# Side-chain changes in a minibinder against an invasion associated locus B protein

The surface covered by the binder consisted mostly of loops, with a few strand residues beside them, and mixed numerous acidic side chains with some nonpolar and basic ones. It belonged to an invasion associated locus B family protein from Acetobacteraceae.

The target sequence, possibly one domain of that protein, was: MTTKTATLALLATLAALPAAAQELRWQTRPTGEGVIVAWEVPETGDQSLALFCRSGGRQIEMRLLEERDRARDGVTLPVDFATAGGQQRLSMKGEMQELGDALMLLGSFPADAAWRQLFTAGGALSITLAGETETVPLAGAAPAMTALFDACQGK

The starting design, a 65-residue minibinder, was: MVEEIIEEVRREAAELGMSPIVLARIKRNAYFLAAKASGDGEAKREAERRHKLYKKAHRRLRQSQ

Co-folded model of the target and the binder:
């Protein structure tokens, strides 16, 4: 009667849970020149949001995948970023990717305390463009963002 | 309609051992290029229709994270 307990445990542990929940992750990649942090499917080109800073550069560059069809190639739009750690507004320019159908929004900002607090607060990042808001979870982001900001500030 | 595409992508991605987000991106790009390469006509309009569907599916799959 009791010999079946181990069989149930095997089925429960194999079936389900971890694979589907972890498609997108915050990844940190040191480069020879600086640090990249991205919300991405790891080891692919499918990045929703990427941040780069040359070591000591003090200016963080951002690329954001625009899927709401609110931007055009070469056009600059205001984008609002909000977390529990604050709010920031950035003018971002649309760039159509030549070999695909993706429009990226490009912008940059200083590696200062306000931007650090925004990205390290946890919870979710709200990104608002043309009155529409999308969110990105910040779970797992804080160590990556700390590494990015530290490198960017020459630390 | 988009839901059927999403479920098809998830099933195919599981069989291929790959991310459904990545598979949807590959398919949306393929239909974009097919439409760009097609002359005016029904084939181009169909490729454009499927491109829009897979673009929506890709976005929905990313948002379900």
């Amino acid at each position: 009667m009791t010999t079946k307990t181990a069989t149930l445990a095997l089925l429960a542990t194999l079936a389900a849970l971890p694979a589907a929940a972890q498609e997108l992750r915050w990844q940190t990649r040191p480069t020879g020149e600086g640090v990249i942090v991205a919300w991405e499917v790891p080891e692919t080109g499918d990045q929703s949001l990427a941040l780069f800073c040359r070591s000591g550069g003090r200016q963080i560059e951002m690329r954001l995948l625009e899927e709401r069809d609110r931007a055009r190639d070469g056009v600059t739009l205001p984008v609002d970023f909000a977390t529990a750690g604050g709010q920031q507004r950035l003018s971002m320019k649309g760039e159509m990717q030549e070999l695909g159908d993706a429009l990226m929004l490009l912008g940059s900002f200083p590696a200062d305390a306000a931007w650090r607090q925004l990205f390290t607060a946890g919870g979710a990042l709200s990104i608002t463009l043309a009155g529409e808001t999308e969110t990105v979870p910040l779970a797992g982001a804080a160590p990556a963002m700390t590494a990015l900001f530290d490198a960017c500030q020459g630390k | 309609m988009v839901e059927e595409i999403i479920e098809e992508v998830r099933r195919e991605a599981a069989e291929l051992g790959m991310s459904p987000i990545v598979l949807a991106r590959i398919k949306r790009n393929a239909y974009f290029l097919a439409a760009k390469a097609s002359g005016d006509g029904e084939a181009k309009r169909e490729a454009e229709r499927r491109h829009k569907l897979y673009k929506k599916a890709h976005r929905r799959l990313r948002q379900s994270q």

The binder faced the target mainly through its second and third helices. All structures and effects on binding described here were a computational model's best guesses, and none was measured. In each trial, a script made one or more changes to the baseline, meaning the best design up to that point.

## Trial 1: Arg62Ala

Alanine replaced binder Arg62, in the third helix, which had rested against target Leu24, hydrogen-bonded to Ser48 and formed a salt bridge with Glu67. By the model's reckoning, the variant was a far weaker binder than the baseline, and it was discarded. No reliable binding arrangement emerged, probably because a methyl group supplies neither the reach nor the charge of arginine.

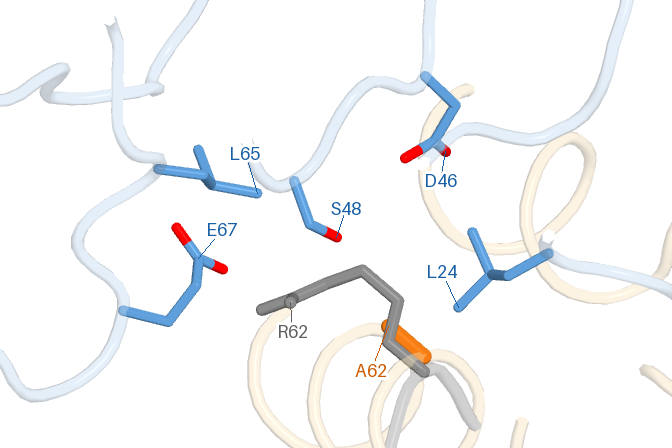
Arg62Ala is overlaid on the baseline pose, with the old side chain in gray, the new one in orange, and target Leu24, Ser48 and Glu67 among the residues in blue. Throughout, dashed lines are the polar contacts of just the one model drawn; a bond that most other predictions lack is treated as absent in the text.

## Trial 2: Ile21Lys, Arg28Gln and Gln65Ile

In the binder's second helix, lysine replaced Ile21, which had touched target Glu23, Leu24 and Val41, and glutamine replaced Arg28, which had paired with target Glu67 and Asp101. Isoleucine replaced the terminal Gln65, which had hydrogen-bonded to the backbone of target Glu23 and Leu24. Their predicted effect was to reduce binding greatly, and the baseline stood. The variant could not be placed with confidence. Nonpolar packing, salt bridges and hydrogen bonds may all have suffered, but no single change could be blamed.

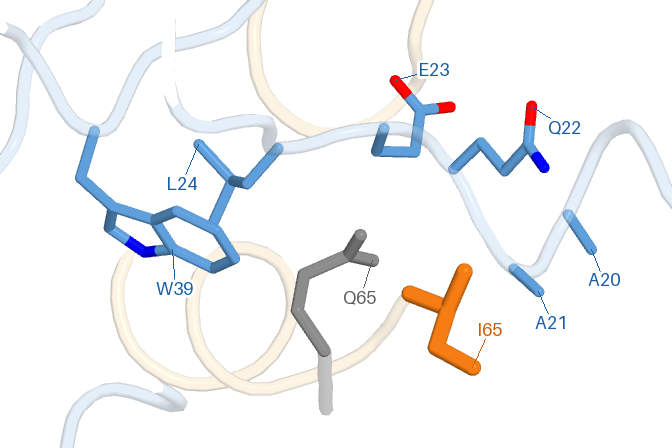
Gln65Ile is overlaid on the baseline pose beside target Gln22, Glu23 and Leu24.

## Trial 3: Arg62Gly

Glycine at binder position 62 removed the whole side chain that had reached target Leu24, Ser48 and Glu67. The prediction marked this as probably a much worse binder, and it was dropped. As with alanine, the complex was uncertain, suggesting that the arginine's contacts mattered, although glycine may also have loosened the helix.

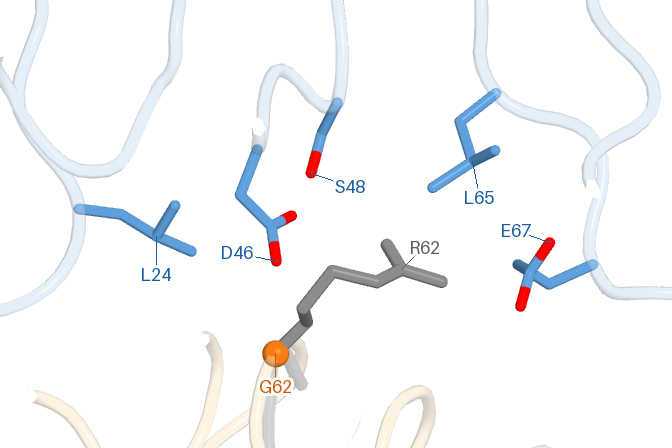
Arg62Gly is superimposed on the baseline pose near target Leu24, Ser48 and Glu67.

## Trial 4: His51Tyr

Binder His51, in the third helix, had lain against target Asp101 and hydrogen-bonded to it. For the His51Tyr variant, binding was expected to be far weaker than the baseline's, so histidine stayed. The model gave no dependable contacts. Tyrosine can also donate a hydrogen bond, but its longer side chain may not have fitted beside this loop.

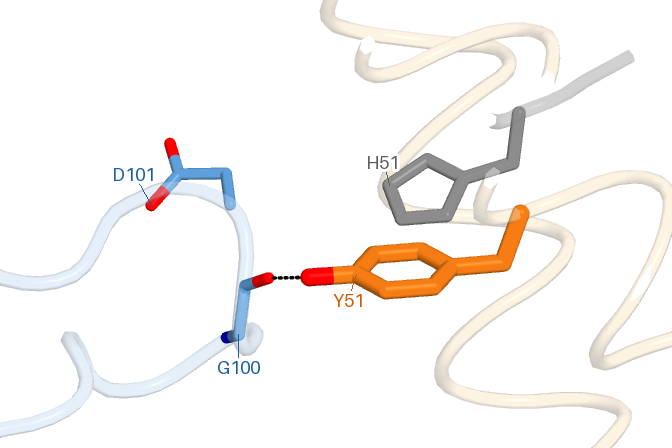
His51Tyr is shown with target Gly100 and Asp101.

## Trial 5: Ile21His

Histidine replaced binder Ile21, which had nestled against target Glu23, Leu24 and Val41. With this change the predicted affinity fell, plainly though less steeply than in the preceding trials, and isoleucine was retained. The binder's placement was uncertain. A polar ring was presumably a poorer partner for leucine and valine than a branched hydrocarbon.

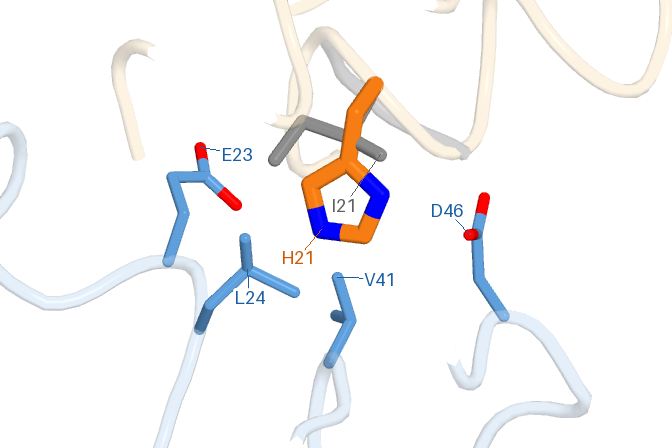
Ile21His is overlaid on the baseline pose beside target Glu23, Leu24 and Val41.

## Trial 6: Arg28Trp

Tryptophan replaced binder Arg28, the second-helix residue that had formed salt bridges with target Glu67 and Asp101. The variant behaved in the model as an improved binder and became the baseline. Trp28 packed against target Glu67, Asp101 and Ala102 and hydrogen-bonded to Asp101. Elsewhere, binder Lys55 gained a salt bridge to target Asp101, His58 a hydrogen bond to target Glu67, and Arg59 contact with target Arg68. The indole probably repaid the lost charge by covering more surface while still offering a hydrogen bond donor.

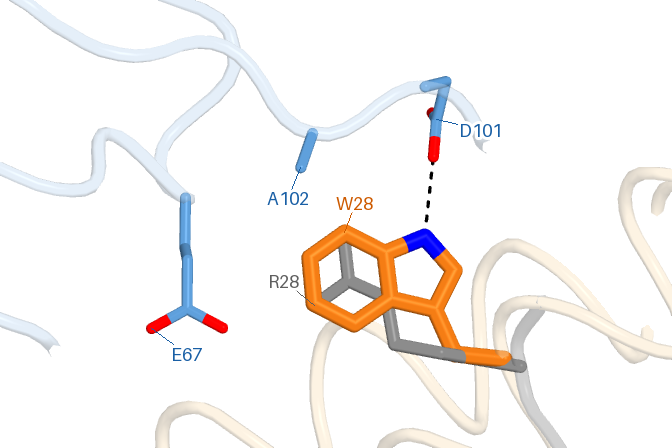
Arg28Trp is shown with target Glu67, Asp101 and Ala102.

## Trial 7: Arg59Phe

Phenylalanine replaced binder Arg59, in the third helix, which had formed salt bridges with target Glu132 and Glu134 and lain against Glu67 and the similarly charged Arg68. The model judged the variant a stronger binder than the baseline, and it was carried forward. Phe59 rested on target Glu67, Arg68 and Glu134, while binder Gln63 lost its hydrogen bond to Glu134. The neutral ring likely preserved packing against these long side chains while relieving repulsion from Arg68.

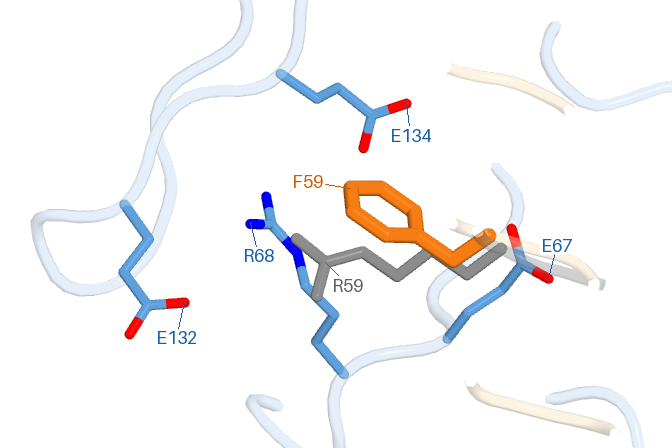
Arg59Phe is shown among target Glu67, Arg68, Glu132 and Glu134.

## Trial 8: Asn29Gly, Lys56Glu and His58Arg

Glycine replaced binder Asn29, which had only grazed target Asp101 from the second helix. In the third, glutamate replaced Lys56, which had no lasting contact, and arginine replaced His58, which had hydrogen-bonded to target Asp46 and Glu67. The computed effect was to improve binding greatly, and all three changes entered the baseline.

Arg58 formed salt bridges with target Asp46 and Glu67 and a hydrogen bond with Ser48, Glu56 paired with target Arg68, and Gly29 remained marginal. Binder Ser19, Pro20 and Ile21 lost contact with target Glu23, while Ser19 engaged target Gln22 and Val22 reached target Asp46. Better charge matching was a plausible explanation, although the individual contributions were not separated.

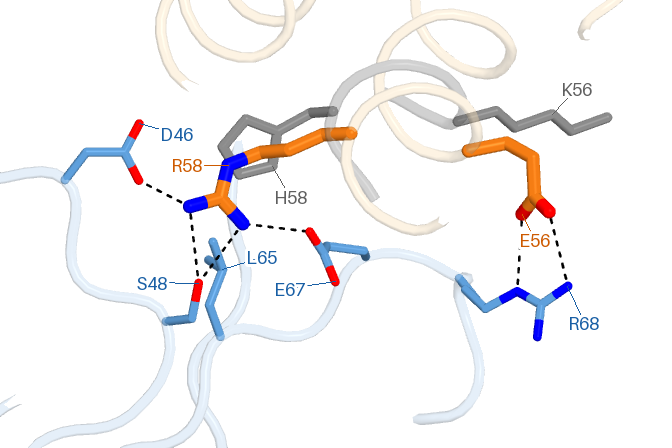
His58Arg and Lys56Glu are shown with target Asp46, Ser48, Glu67 and Arg68.

## Trial 9: Ser19Asp, Phe32Glu and Gln63Lys

Aspartate replaced binder Ser19, a loop residue hydrogen-bonded to the backbone of target Gln22. Glutamate replaced second-helix Phe32, which had covered target Leu99, Gly100 and Asp101, and lysine replaced third-helix Gln63, which had contacted target Glu134 and Thr135. By prediction, this was probably a far worse binder, and it was set aside. No trustworthy complex resulted. Exchanging a ring for a negative charge beside Asp101 may have hurt, but either accompanying change could have contributed.

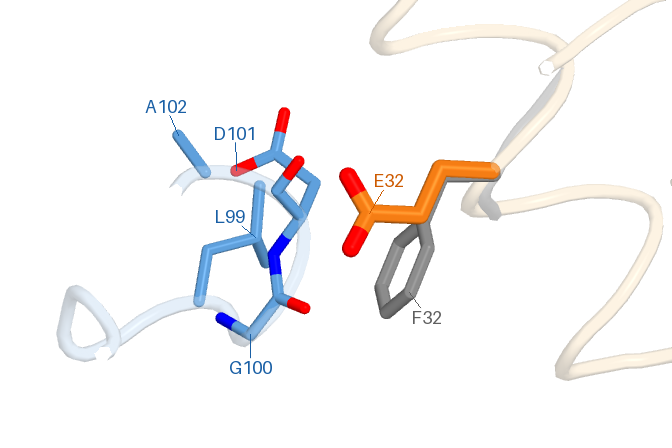
Phe32Glu is superimposed on the baseline pose near target Leu99, Gly100 and Asp101.

## Trial 10: Arg58Glu

Glutamate replaced binder Arg58, which had engaged target Asp46, Ser48 and Glu67. Binding was expected to be much weaker than the baseline's, and arginine was kept. The model found no convincing placement. A carboxylate between two acidic residues probably turned attraction into repulsion, whereas both histidine and arginine could donate hydrogen bonds to them.

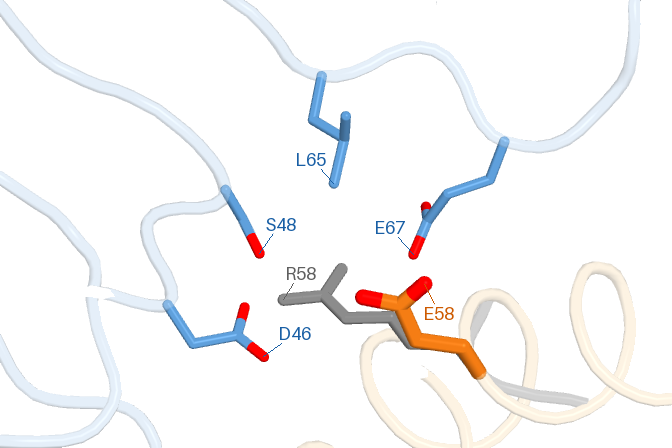
Arg58Glu is overlaid on the baseline pose near target Asp46, Ser48 and Glu67.

## Trial 11: Val22Gln, Phe59Met and Arg62Tyr

Glutamine replaced binder Val22, which had touched target Val41, Thr44 and Asp46 from the second helix. Methionine replaced Phe59, beside target Glu67, Arg68 and Glu134, and tyrosine replaced Arg62, by then paired with both Glu67 and Glu134. The modelled affinity fell sharply, leaving the baseline unchanged. The new contacts could not be established. Losing Arg62 may have sufficed, given the alanine and glycine results, so the other changes could not be judged.

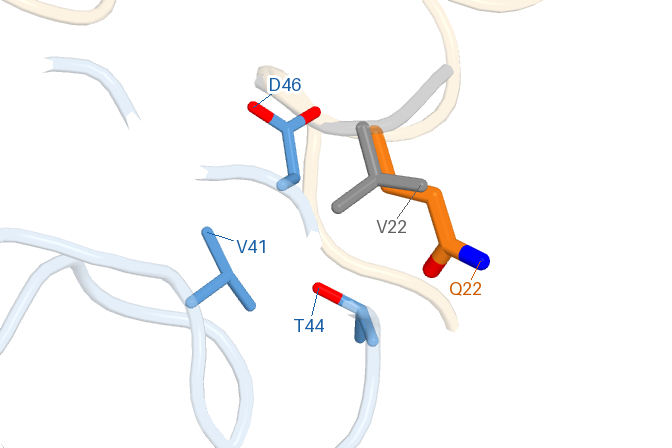
Val22Gln is overlaid on the baseline pose beside target Val41, Thr44 and Asp46.

## Trial 12: Lys36Ala

Alanine replaced binder Lys36, a second-helix residue that had just brushed target Leu99. The variant behaved in the prediction as roughly equivalent to the baseline and was not adopted. Ala36 made no persistent contact, suggesting that this peripheral position contributed little with either side chain.

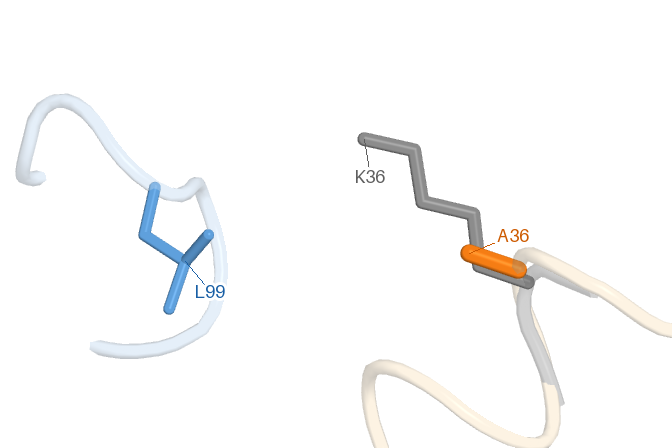
Lys36Ala is shown near target Leu99.

## Trial 13: Phe59Glu

Glutamate replaced binder Phe59, whose ring had lain against target Glu67, Arg68 and Glu134. By the model's estimate, the variant bound far more weakly than the baseline, and it was rejected. Its position on the target was unresolved. Although glutamate might have paired with Arg68, repulsion from the neighbouring glutamates and loss of the ring probably outweighed any such benefit.

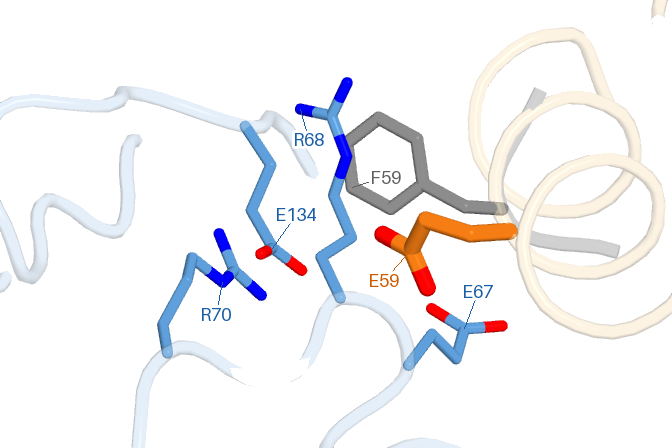
Phe59Glu is superimposed on the baseline pose among target Glu67, Arg68, Arg70 and Glu134.

## Trial 14: Met18Leu, Phe32Asn and Arg62Phe

Leucine replaced binder Met18, a loop residue in glancing contact with target Gln22. Asparagine replaced Phe32, over target Leu99 to Asp101, and phenylalanine replaced Arg62, which had reached target Leu24, Glu67 and Glu134. The predicted effect was a large reduction in binding, and none of the changes was kept. Without a credible complex the cause remained open, though the result agreed with every earlier replacement of Arg62, and losing Phe32 may have added to it.

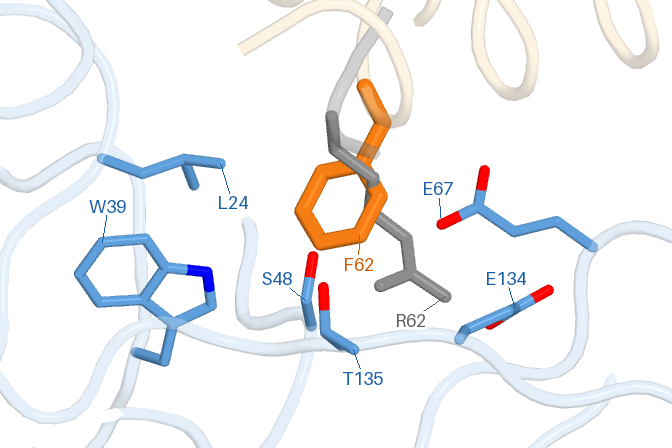
Arg62Phe is shown with target Leu24, Trp39, Glu67 and Glu134.

## Trial 15: Lys55Asn

Asparagine replaced binder Lys55, in the third helix, which had lain along target Glu67 and formed a salt bridge with Asp69. The computation marked this as probably a much worse binder, so lysine remained. Asn55 still touched Glu67 and hydrogen-bonded to its backbone, but the salt bridge was gone. Binder Arg25 switched from target Asp101 to Asp46, Arg58 gained packing against target Glu67, and Trp28 lost its contact with target Leu65 and its hydrogen bond to the Asp101 backbone. The link to Asp69 may therefore have helped to position the wider interface.

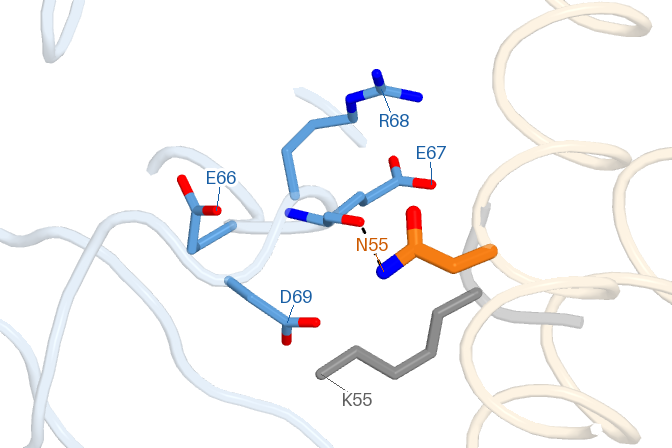
Lys55Asn is shown beside target Glu67, Arg68 and Asp69.

## Trial 16: Ile21Val, Lys52Leu and Lys55Arg

Valine replaced binder Ile21, which had packed against target Leu24 and Val41. Leucine replaced third-helix Lys52, which had scarcely reached target Asp69, and arginine replaced Lys55, that aspartate's salt-bridge partner. Binding was expected to be far weaker than the baseline's, and the variant was dropped.

Val21 only skimmed target Val41 and Asp46, and Leu52 had no lasting contact. Arg55 touched target Glu67 and bonded to its backbone without pairing with Asp69, while binder Arg62 gained contact with target Ser48. Reduced nonpolar packing and the missing salt bridge were both plausible causes. Even chemically conservative changes had not preserved the original contacts.

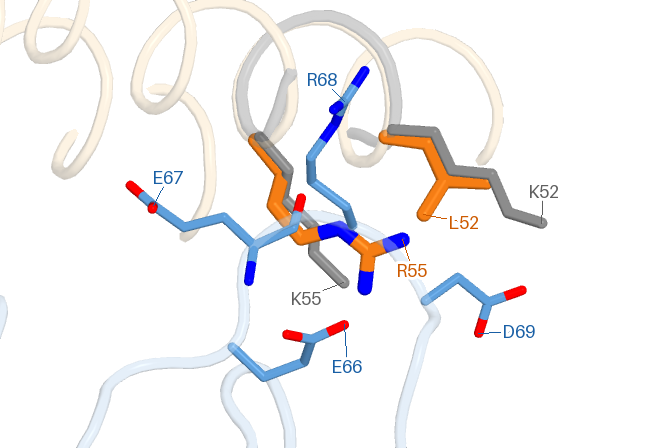
Lys55Arg and Lys52Leu are shown beside target Glu67, Arg68 and Asp69.

## The resulting design and what the predictions favored

The best design came from trial 8 and carried Arg28Trp, Asn29Gly, Lys56Glu, His58Arg and Arg59Phe. It was predicted to bind far better than the starting design, with a confidently modelled interface.

Its sequence was: MVEEIIEEVRREAAELGMSPIVLARIKWGAYFLAAKASGDGEAKREAERRHKLYKEARFRLRQSQ

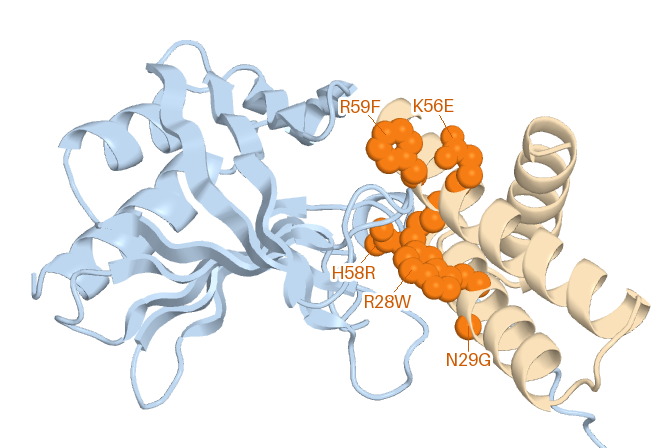
The whole final complex is shown with the target in pale blue, the binder in pale orange and the side chains that differ from the start as orange spheres.

The predictions favored precisely placed positive charges on the binder's third helix: lysine at 55 for target Asp69, arginine at 58 for Asp46 and Glu67, and arginine at 62 for Glu67 and Glu134. Yet this acidic surface did not reward positive charge everywhere. Tryptophan outperformed arginine at binder position 28, beside target Asp101 and Ala102, as did phenylalanine at 59, beside target Arg68. Glutamate at 56 also appeared to suit Arg68, though it was tested only in combination.

The model further preferred isoleucine at binder position 21, against target Leu24 and Val41, and histidine over tyrosine at 51. Support for binder Val22 and Phe32 rested on their contacts and on combined changes, while position 36 tolerated alanine. The predictions argued against removing Arg62, shortening Lys55, making position 21 polar, or placing an acidic side chain at 58 or 59.